A methionine on a helix of the target, a DUF6471 domain-containing protein from Betaproteobacteria, lay amid the modelled binding site, its greasy side chain flanked by glutamates and arginines. This series ranked variants of a nanobody against that surface.

Target sequence: MNREPGSRGLRPQSYEAWEQTAKELIEIEMMRRGIRYKQLSRLLEERGIYETPDQINRKVNRKRFSAAFLIACLCAMGVDTLPLK

Starting nanobody: QVQLQESGGGLVQAGGSLRLSCTTSGFTSIIYGISWFRQAPGEEREFVGAIFLESGETYYADSVKGRFTISRDNAKNTFYLQMNSLKTEDTAVYYCAAATYDRDDEGVIAYWGQGTQVTVSS

The predicted pose of the binder on its target:
């Protein structure tokens, strides 16, 4: 496989590995921007979505959140594009 | 608590290479990610890249993709930032930071190293 070092060209081999990838998509954007769950909760509320910091934390760490939740979190943090491969 | 120590900074010619180290100690079992940031004088701190400990996957800022690589050693207490094809624009203080699974901290960057200076001369 001729990928750049550190490429995001993941090839999860199980559904659980895909769930981990989805979690990491939220977490990396939080790391990049220095956004904590309290701030993300406030950003979601500005968009009419009411999730407490604890509810967000539980969803992200259980990895079984809806696509709508993923999209809302990314958009609330100002993500313009999502590179999948 | 978690403690981080950067090392390996210095002066290097443009086009050269440098490897930074970040050694972690303390309650390291709560760390889920290690990230690198940099800050040039008068500028905001900029994300450089990160590694997730569970997956081993790495992520990079566009400005360093293809030039910088994050890795970890077999003991998993030390993380490296390999910087190749260095440019004068890469001149900055480089910091490593640990993201933790403290439920009250909710996965935020909680612990920072002291920084190590990298200077790239033309």
């Amino acid at each position: 496989m001729n990928r750049e070092p550190g490429s995001r060209g993941l090839r999860p081999q199980s559904y659980e590995a895909w769930e981990q990838t989805a979690k990491e998509l939220i977490e990396i954007e939080m790391m990049r921007r220095g956004i904590r769950y309290k701030q993300l909760s406030r950003l979601l509320e500005e968009r009419g979505i009411y999730e407490t910091p604890d509810q967000i934390n539980r969803k992200v760490n259980r990895k079984r959140f809806s696509a709508a939740f993923l999209i809302a979190c990314l958009c609330a943090m100002g993500v313009d594009t999502l590179p999948l491969k | 608590q978690v403690q981080l120590q950067e090392s390996g900074g210095g002066l290097v010619q443009a086009g050269g290479s440098l490897r930074l180290s970040c050694t972690t100690s303390g309650f390291t079992s709560i760390i889920y990610g290690i990230s690198w940031f940099r800050q040039a004088p008068g500028e905001e701190r900029e994300f450089v890249g990160a590694i997730f400990l569970e997956s081993g996957e790495t992520y990079y800022a566009d400005s360093v993709k293809g030039r910088f690589t994050i890795s970890r050693d077999n003991a998993k207490n030390t993380f490296y930032l390999q910087m190749n094809s260095l440019k004068t624009e890469d001149t900055a203080v480089y910091y490593c930071a640990a993201a933790t699974y403290d439920r009250d901290d909710e996965g935020v960057i909680a612990y920072w190293g002291q920084g190590t200076q990298v200077t790239v001369s033309s």

Nothing here was measured: the structures were predicted, and every effect on binding reflects how a model judged the interface. Numbering runs sequentially along each chain, without an antibody scheme.

At the start, the binder's Y32 (CDR1), F47 (framework), F52 and Y59 (CDR2) lay along the target stretch from E24 to R32, which includes that methionine, M31. A script made each set of binder swaps on the best design so far, the incumbent.

## Design 1: Y59->I

Y59->I replaced a tyrosine that hydrogen-bonded to target E24 and rested against target I28. Predicted binding was reduced, and the swap was dropped. The model could not place this binder reliably, so losing the hydroxyl and ring is only a plausible cause.

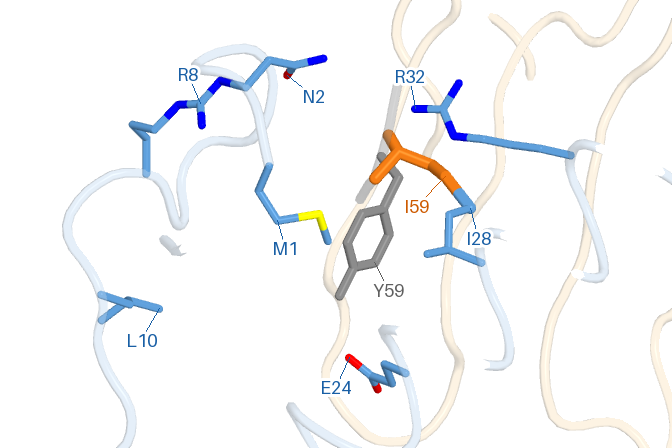
Y59->I near target E24 and I28, with the old side chain gray, the new one orange and target residues blue. In every panel, a dashed line is a polar contact in that particular model; the text counts only contacts that most of the models share.

## Design 2: E57->Y

E57->Y changed a CDR2 glutamate that only grazed target S7, L10 and E24. The design ranked about level, leaving the start as incumbent. The tyrosine leaned on target P12 and binder A99 met target M31, apparently to little net effect.

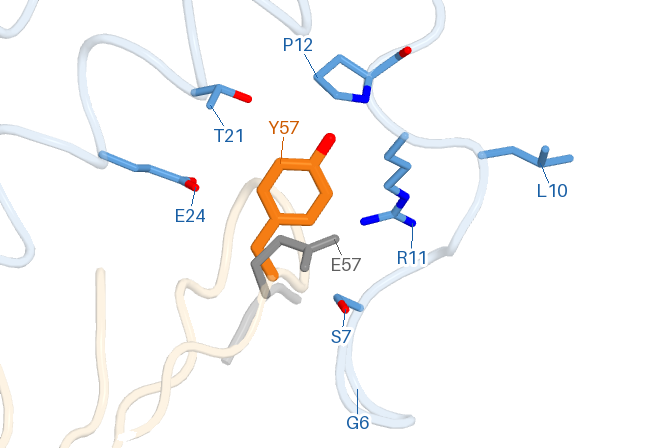
E57->Y beside target L10, P12 and E24.

## Design 3: Y32->H + F52->H

Both rings replaced in Y32->H + F52->H touched target E27 and M31, and F52 also reached target E24 and I28. The pair came out behind in the prediction. No dependable pose emerged. Polar histidines may suit the I28 and M31 patch poorly, though neither swap was tested alone.

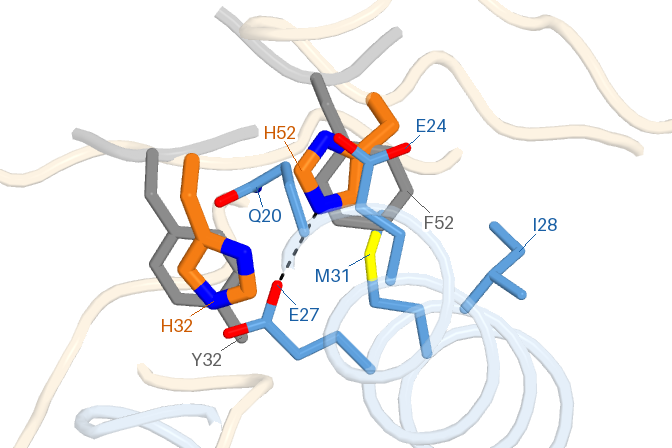
Y32->H + F52->H along target E24, E27, I28 and M31.

## Design 4: T58->E + E106->L

T58->E + E106->L altered a CDR2 threonine with no lasting contact and a CDR3 glutamate that brushed target Y37 and K38. Predicted binding was essentially unchanged, and neither swap was kept. Binder E58 stayed unengaged, while L106 settled against target R36.

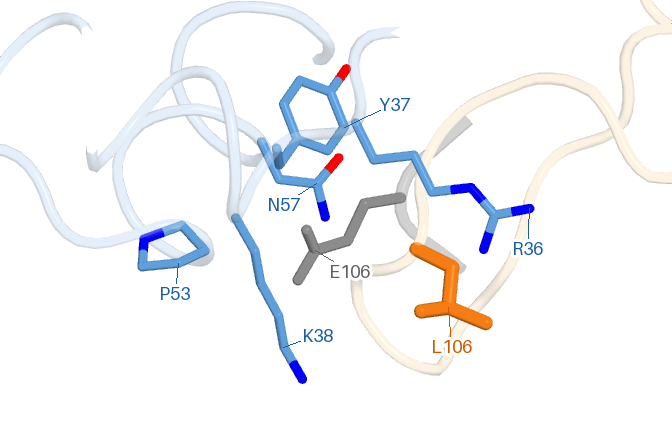
E106->L near target R36, Y37 and K38.

## Design 5: F52->M + E54->D

F52->M + E54->D replaced the ring spanning target E24, E27, I28 and M31, plus a glutamate that touched target Q20 and formed a salt bridge with K63. The pair was predicted to be neutral and was set aside. Methionine kept the ring's partners except I28, binder D54 paired with target K23, and binder A99 reached M31. Gains and losses may have cancelled.

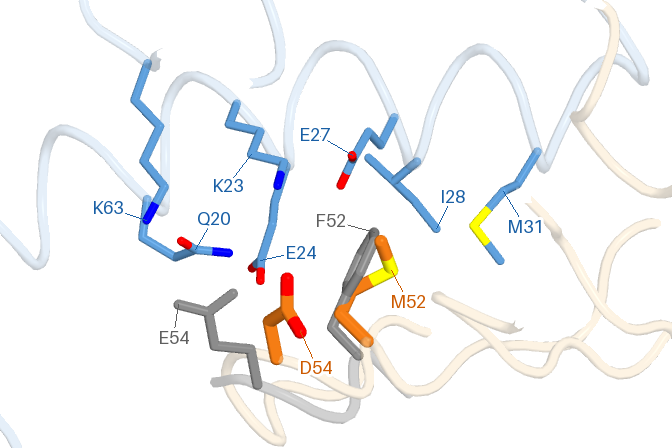
F52->M + E54->D among target K23, E24, M31 and K63.

## Design 6: D102->T

D102->T removed a CDR3 charge that had no persistent partner on the target. This design ranked better and became the incumbent. Threonine made no steady contact either, but the backbone of binder E106 now hydrogen-bonded to that of target Y37. The benefit was probably indirect, through the shape of the loop.

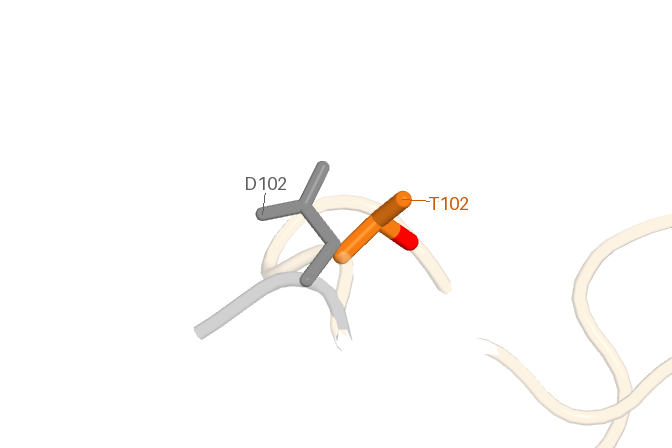
D102->T, with the old binder overlaid on the new pose and no target residue near enough to draw.

## Design 7: Y32->F

Y32->F took the hydroxyl off a ring that, in the incumbent, both touched and hydrogen-bonded to target E27. The swap was predicted to destabilize the complex. Phenylalanine still met E27, but the binder shifted, losing the bond from its Y59 to target E24 and the contact of its V108 with E27. The hydroxyl likely helped anchor this pose.

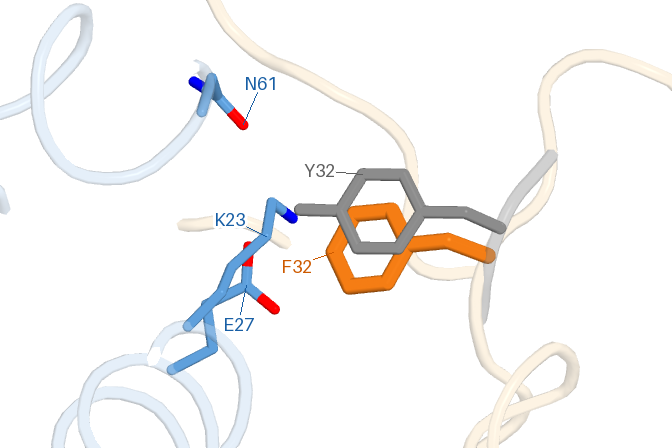
Y32->F beside target K23, E27 and N61.

## Design 8: A50->F + D105->M

A50->F + D105->M enlarged two lightly engaged residues, A50 near target I28 and M31, and D105 near target Y37 and N57. Predicted binding was sharply reduced. With no trustworthy pose, the cause stayed open, although crowding at either position is conceivable.

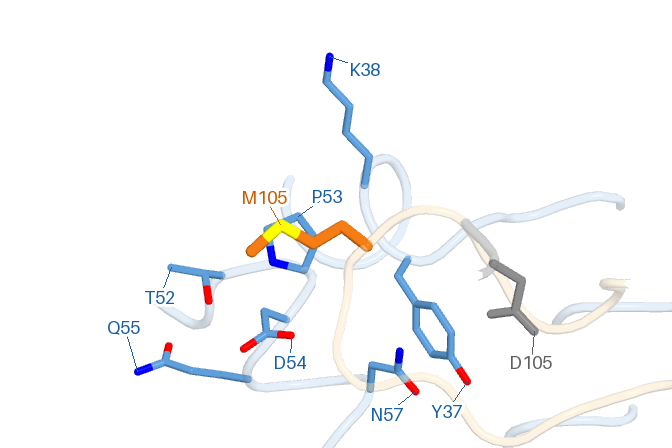
D105->M near target Y37 and N57, with the variant overlaid on the earlier design's pose.

## Design 9: E106->L

E106->L returned alone, now replacing a glutamate with a salt bridge to target R36 and a backbone hydrogen bond to target Y37. It ranked worse. Leucine only skimmed those residues. Binder Y32 lost its bond to target E27 and V108 its contact there, though Y32 reached target M31 and binder Y101 bonded to target K23. Leucine may have unseated a loop that had less to lose in design 4.

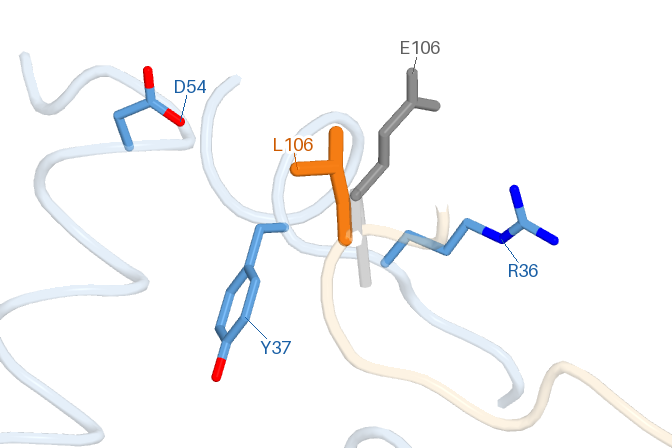
E106->L next to target R36 and Y37.

## Design 10: F52->M + E54->H

F52->M + E54->H revisited the ring over target E24, E27, I28 and M31 and the glutamate engaging target Q20 and K63. The prediction put it behind the incumbent. Methionine missed E27, and histidine kept Q20 without the salt bridge. The pose moved, and despite new contacts elsewhere, binder Y32 and Y59 lost their hydrogen bonds. Since M52 was tolerated alongside aspartate, the missing negative charge is a reasonable suspect.

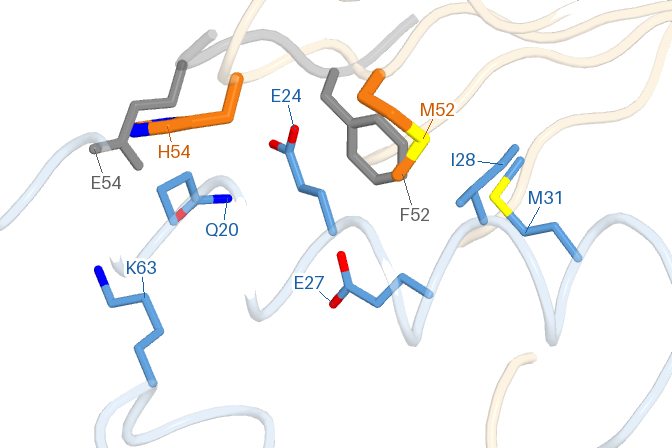
F52->M + E54->H around target Q20, E24, M31 and K63.

## Design 11: R103->Y + V108->L

R103->Y + V108->L exchanged an arginine near the similarly charged target R58 and a valine lying against target E27, M30 and M31. Together they were predicted to be deleterious. Tyrosine hardly reached target Y37 and D54, while leucine added Y37 to valine's contacts. Binder E106 traded its backbone bond with Y37 for one with target R36, suggesting that added bulk nudged the loop.

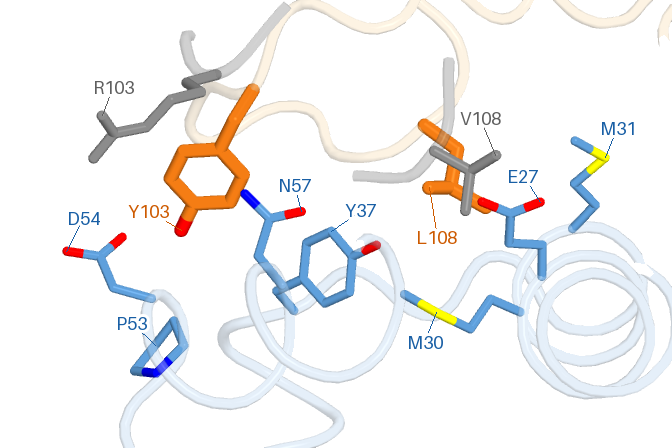
R103->Y + V108->L near target E27, M30, M31, Y37 and D54.

## Design 12: D105->G + G107->L

D105->G + G107->L relocated a glycine within CDR3. The old D105 had faint contact with target Y37 and N57, and G107 with target R36 and Y37. Predicted binding improved greatly, and both swaps were carried forward.

In a shifted pose, the G105 backbone hydrogen-bonded to target Y37 and N61, and L107 lay against target E27. Binder Y101 bonded to target K23 and E27, while binder Y32 left E27 and binder E54 came off target Q20. Glycine's flexibility may have let the backbone approach as leucine filled space, but their contributions could not be separated.

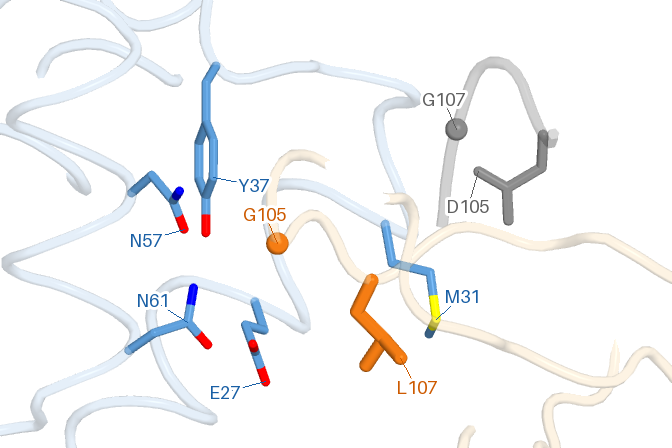
D105->G + G107->L near target E27, Y37 and N61, with the old binder overlaid on the new pose.

## Design 13: S55->Y + E106->K

S55->Y + E106->K replaced a serine hydrogen-bonded to target E24 and a glutamate holding target R36 and the Y37 backbone. The design ranked far worse. The binder moved, with tyrosine against target A17 and Q20 and lysine against target Y37 and N57, and its G105 lost the bond to Y37. Repulsion between lysine and R36, the tyrosine's bulk, or both could explain it.

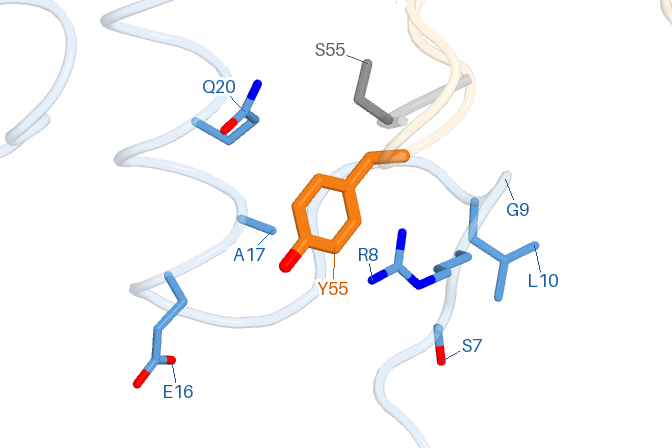
S55->Y beside target A17 and Q20.

## Design 14: G33->V + E57->N

G33->V + E57->N changed an unengaged CDR1 glycine and a glutamate at the fringe of target E24 and residues G9 to P12. It came out ahead in the prediction and took over as incumbent. Valine just brushed target M31, whereas binder N57 nestled against E24 and hydrogen-bonded to it. Among other adjustments, binder Y59 moved from target I28 to L25, and binder A99 met M31. An amide donor plausibly suits E24 better than another acid, though valine may also have contributed.

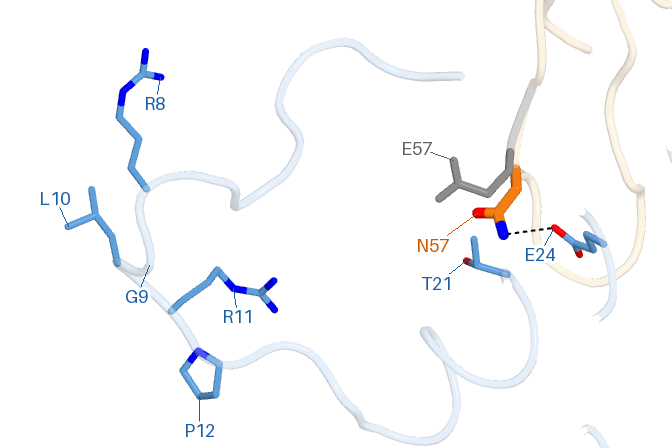
E57->N near target P12, T21 and E24.

## Design 15: N57->T + Y59->P

Both binder residues in N57->T + Y59->P had hydrogen-bonded to and rested on target E24, with Y59 also touching target L25. Predicted binding was reduced. Threonine kept a bond to E24, but proline only met target I28. As in design 1, losing the tyrosine is a likely cause, and proline may also have strained the backbone.

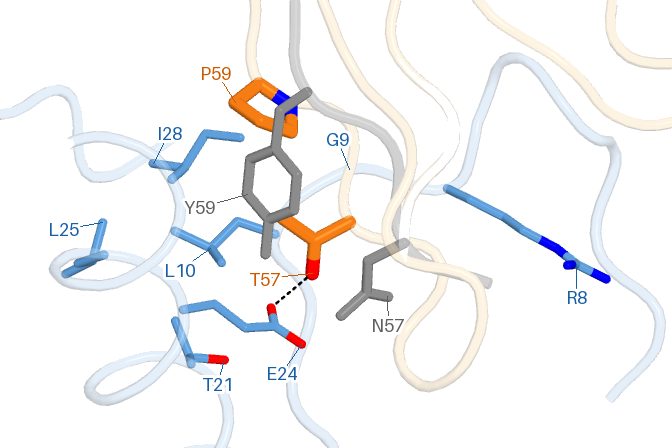
N57->T + Y59->P facing target E24, L25 and I28.

## Design 16: E106->D + I109->L

E106->D + I109->L shortened the glutamate at target R36 and Y37 and reshaped a side chain on target M31. The ranking hardly moved, so the incumbent stayed. Aspartate kept the R36 contact and the bond to Y37's backbone but not the salt bridge, and leucine still covered M31. Binder G105 lost its Y37 bond as F52 regained target E27. These similar side chains apparently preserved enough of the fit.

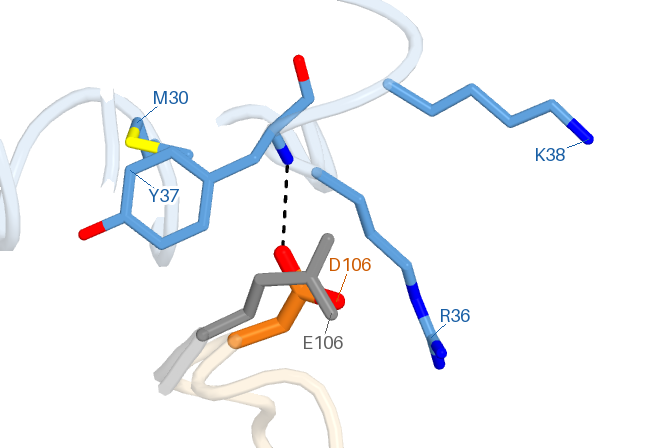
E106->D beside target R36 and Y37.

## Design 17: S55->A + E106->A

S55->A + E106->A stripped the groups that bonded to target E24 and to target R36 and Y37, respectively. The pair was predicted to be neutral and was not adopted. In a shifted pose, A55 made only glancing contact, while A106 still touched R36 and Y37. Binder T102 reached R36 and binder D104 took over the salt bridge, which may have compensated.

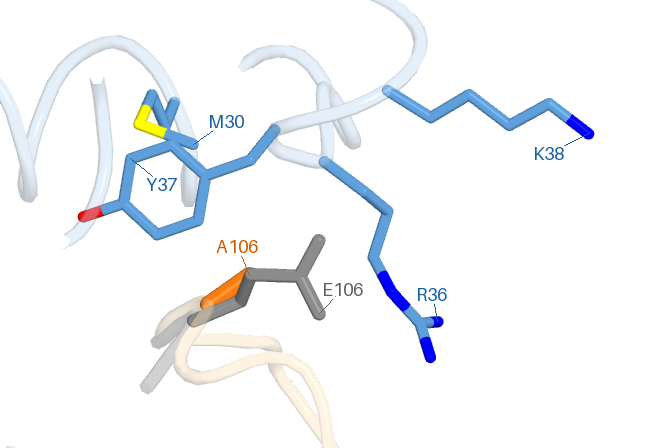
E106->A near target M30, R36 and Y37.

## Design 18: A99->V + E106->V

A99->V + E106->V put branched side chains in place of the alanine on target M31 and the glutamate on target R36 and Y37. It ranked worse. The valines kept those neighbours, with V106 adding target M30, and binder D104 again paired with R36. However, binder V108 left R36 and G105 lost its bond to Y37. Extra nonpolar bulk at either position may have displaced CDR3.

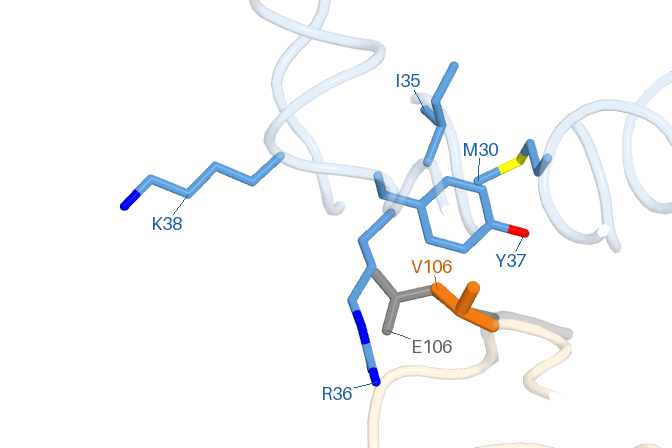
E106->V among target M30, R36 and Y37.

## Design 19: A99->L + E106->F

A99->L + E106->F placed larger groups at the same positions, where alanine met target M31 and glutamate held target R36 and Y37. The pair was predicted to destabilize the complex severely. Both new residues touched the same partners, but the pose shifted, and binder G105, L107 and V108 lost their holds on Y37, M31 and R36, respectively. The trend with size suggests crowding, without showing which swap mattered more.

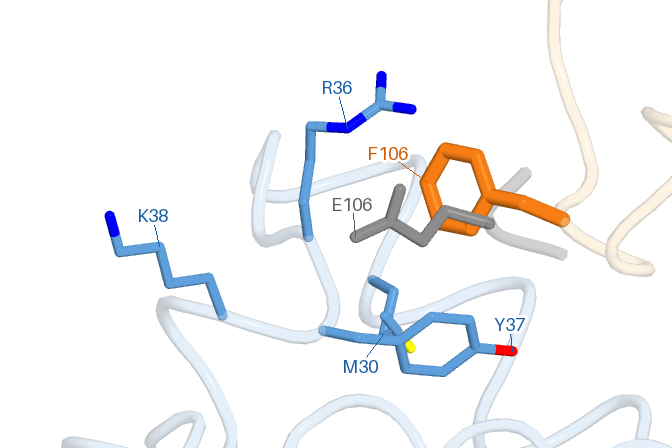
E106->F against target R36 and Y37.

## What this target wants

The best overall was design 14, which ranked far better than the start and had a confidently predicted interface. It carried G33->V + E57->N + D102->T + D105->G + G107->L.

Final sequence: QVQLQESGGGLVQAGGSLRLSCTTSGFTSIIYVISWFRQAPGEEREFVGAIFLESGNTYYADSVKGRFTISRDNAKNTFYLQMNSLKTEDTAVYYCAAATYTRDGELVIAYWGQGTQVTVSS

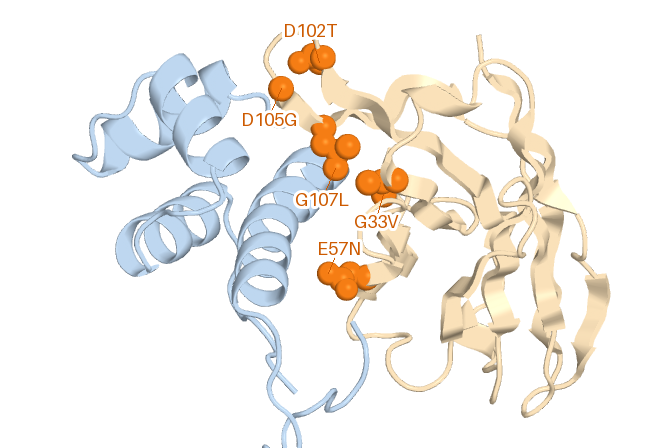
The final complex, with the target pale blue, the binder pale orange and side chains that differ from the start as orange spheres.

The predictions favor hydrogen-bond donors facing the target's helical glutamates: binder S55, N57 and Y59 around E24, and binder Y101 at E27. Both designs lacking Y59 fell behind, whereas one lacking the S55 hydroxyl held level. Target I28 and M31 call for nonpolar cover, supplied by binder F47, F52, A99, L107 and I109.

Around target R36 and Y37, the predictions favor a closely seated CDR3, with threonine at 102, glycine at 105 paired with leucine at 107, and V108 against R36. An acidic or small residue suited binder position 106, and its salt bridge appeared dispensable.

They disfavor lysine or larger hydrophobic residues at 106 in the seated loop, extra bulk at binder positions 50, 55, 99, 105 and 108, and histidines at 32, 52 and 54. Most of those warnings came from paired swaps, so they apply more firmly to the combinations than to any single residue.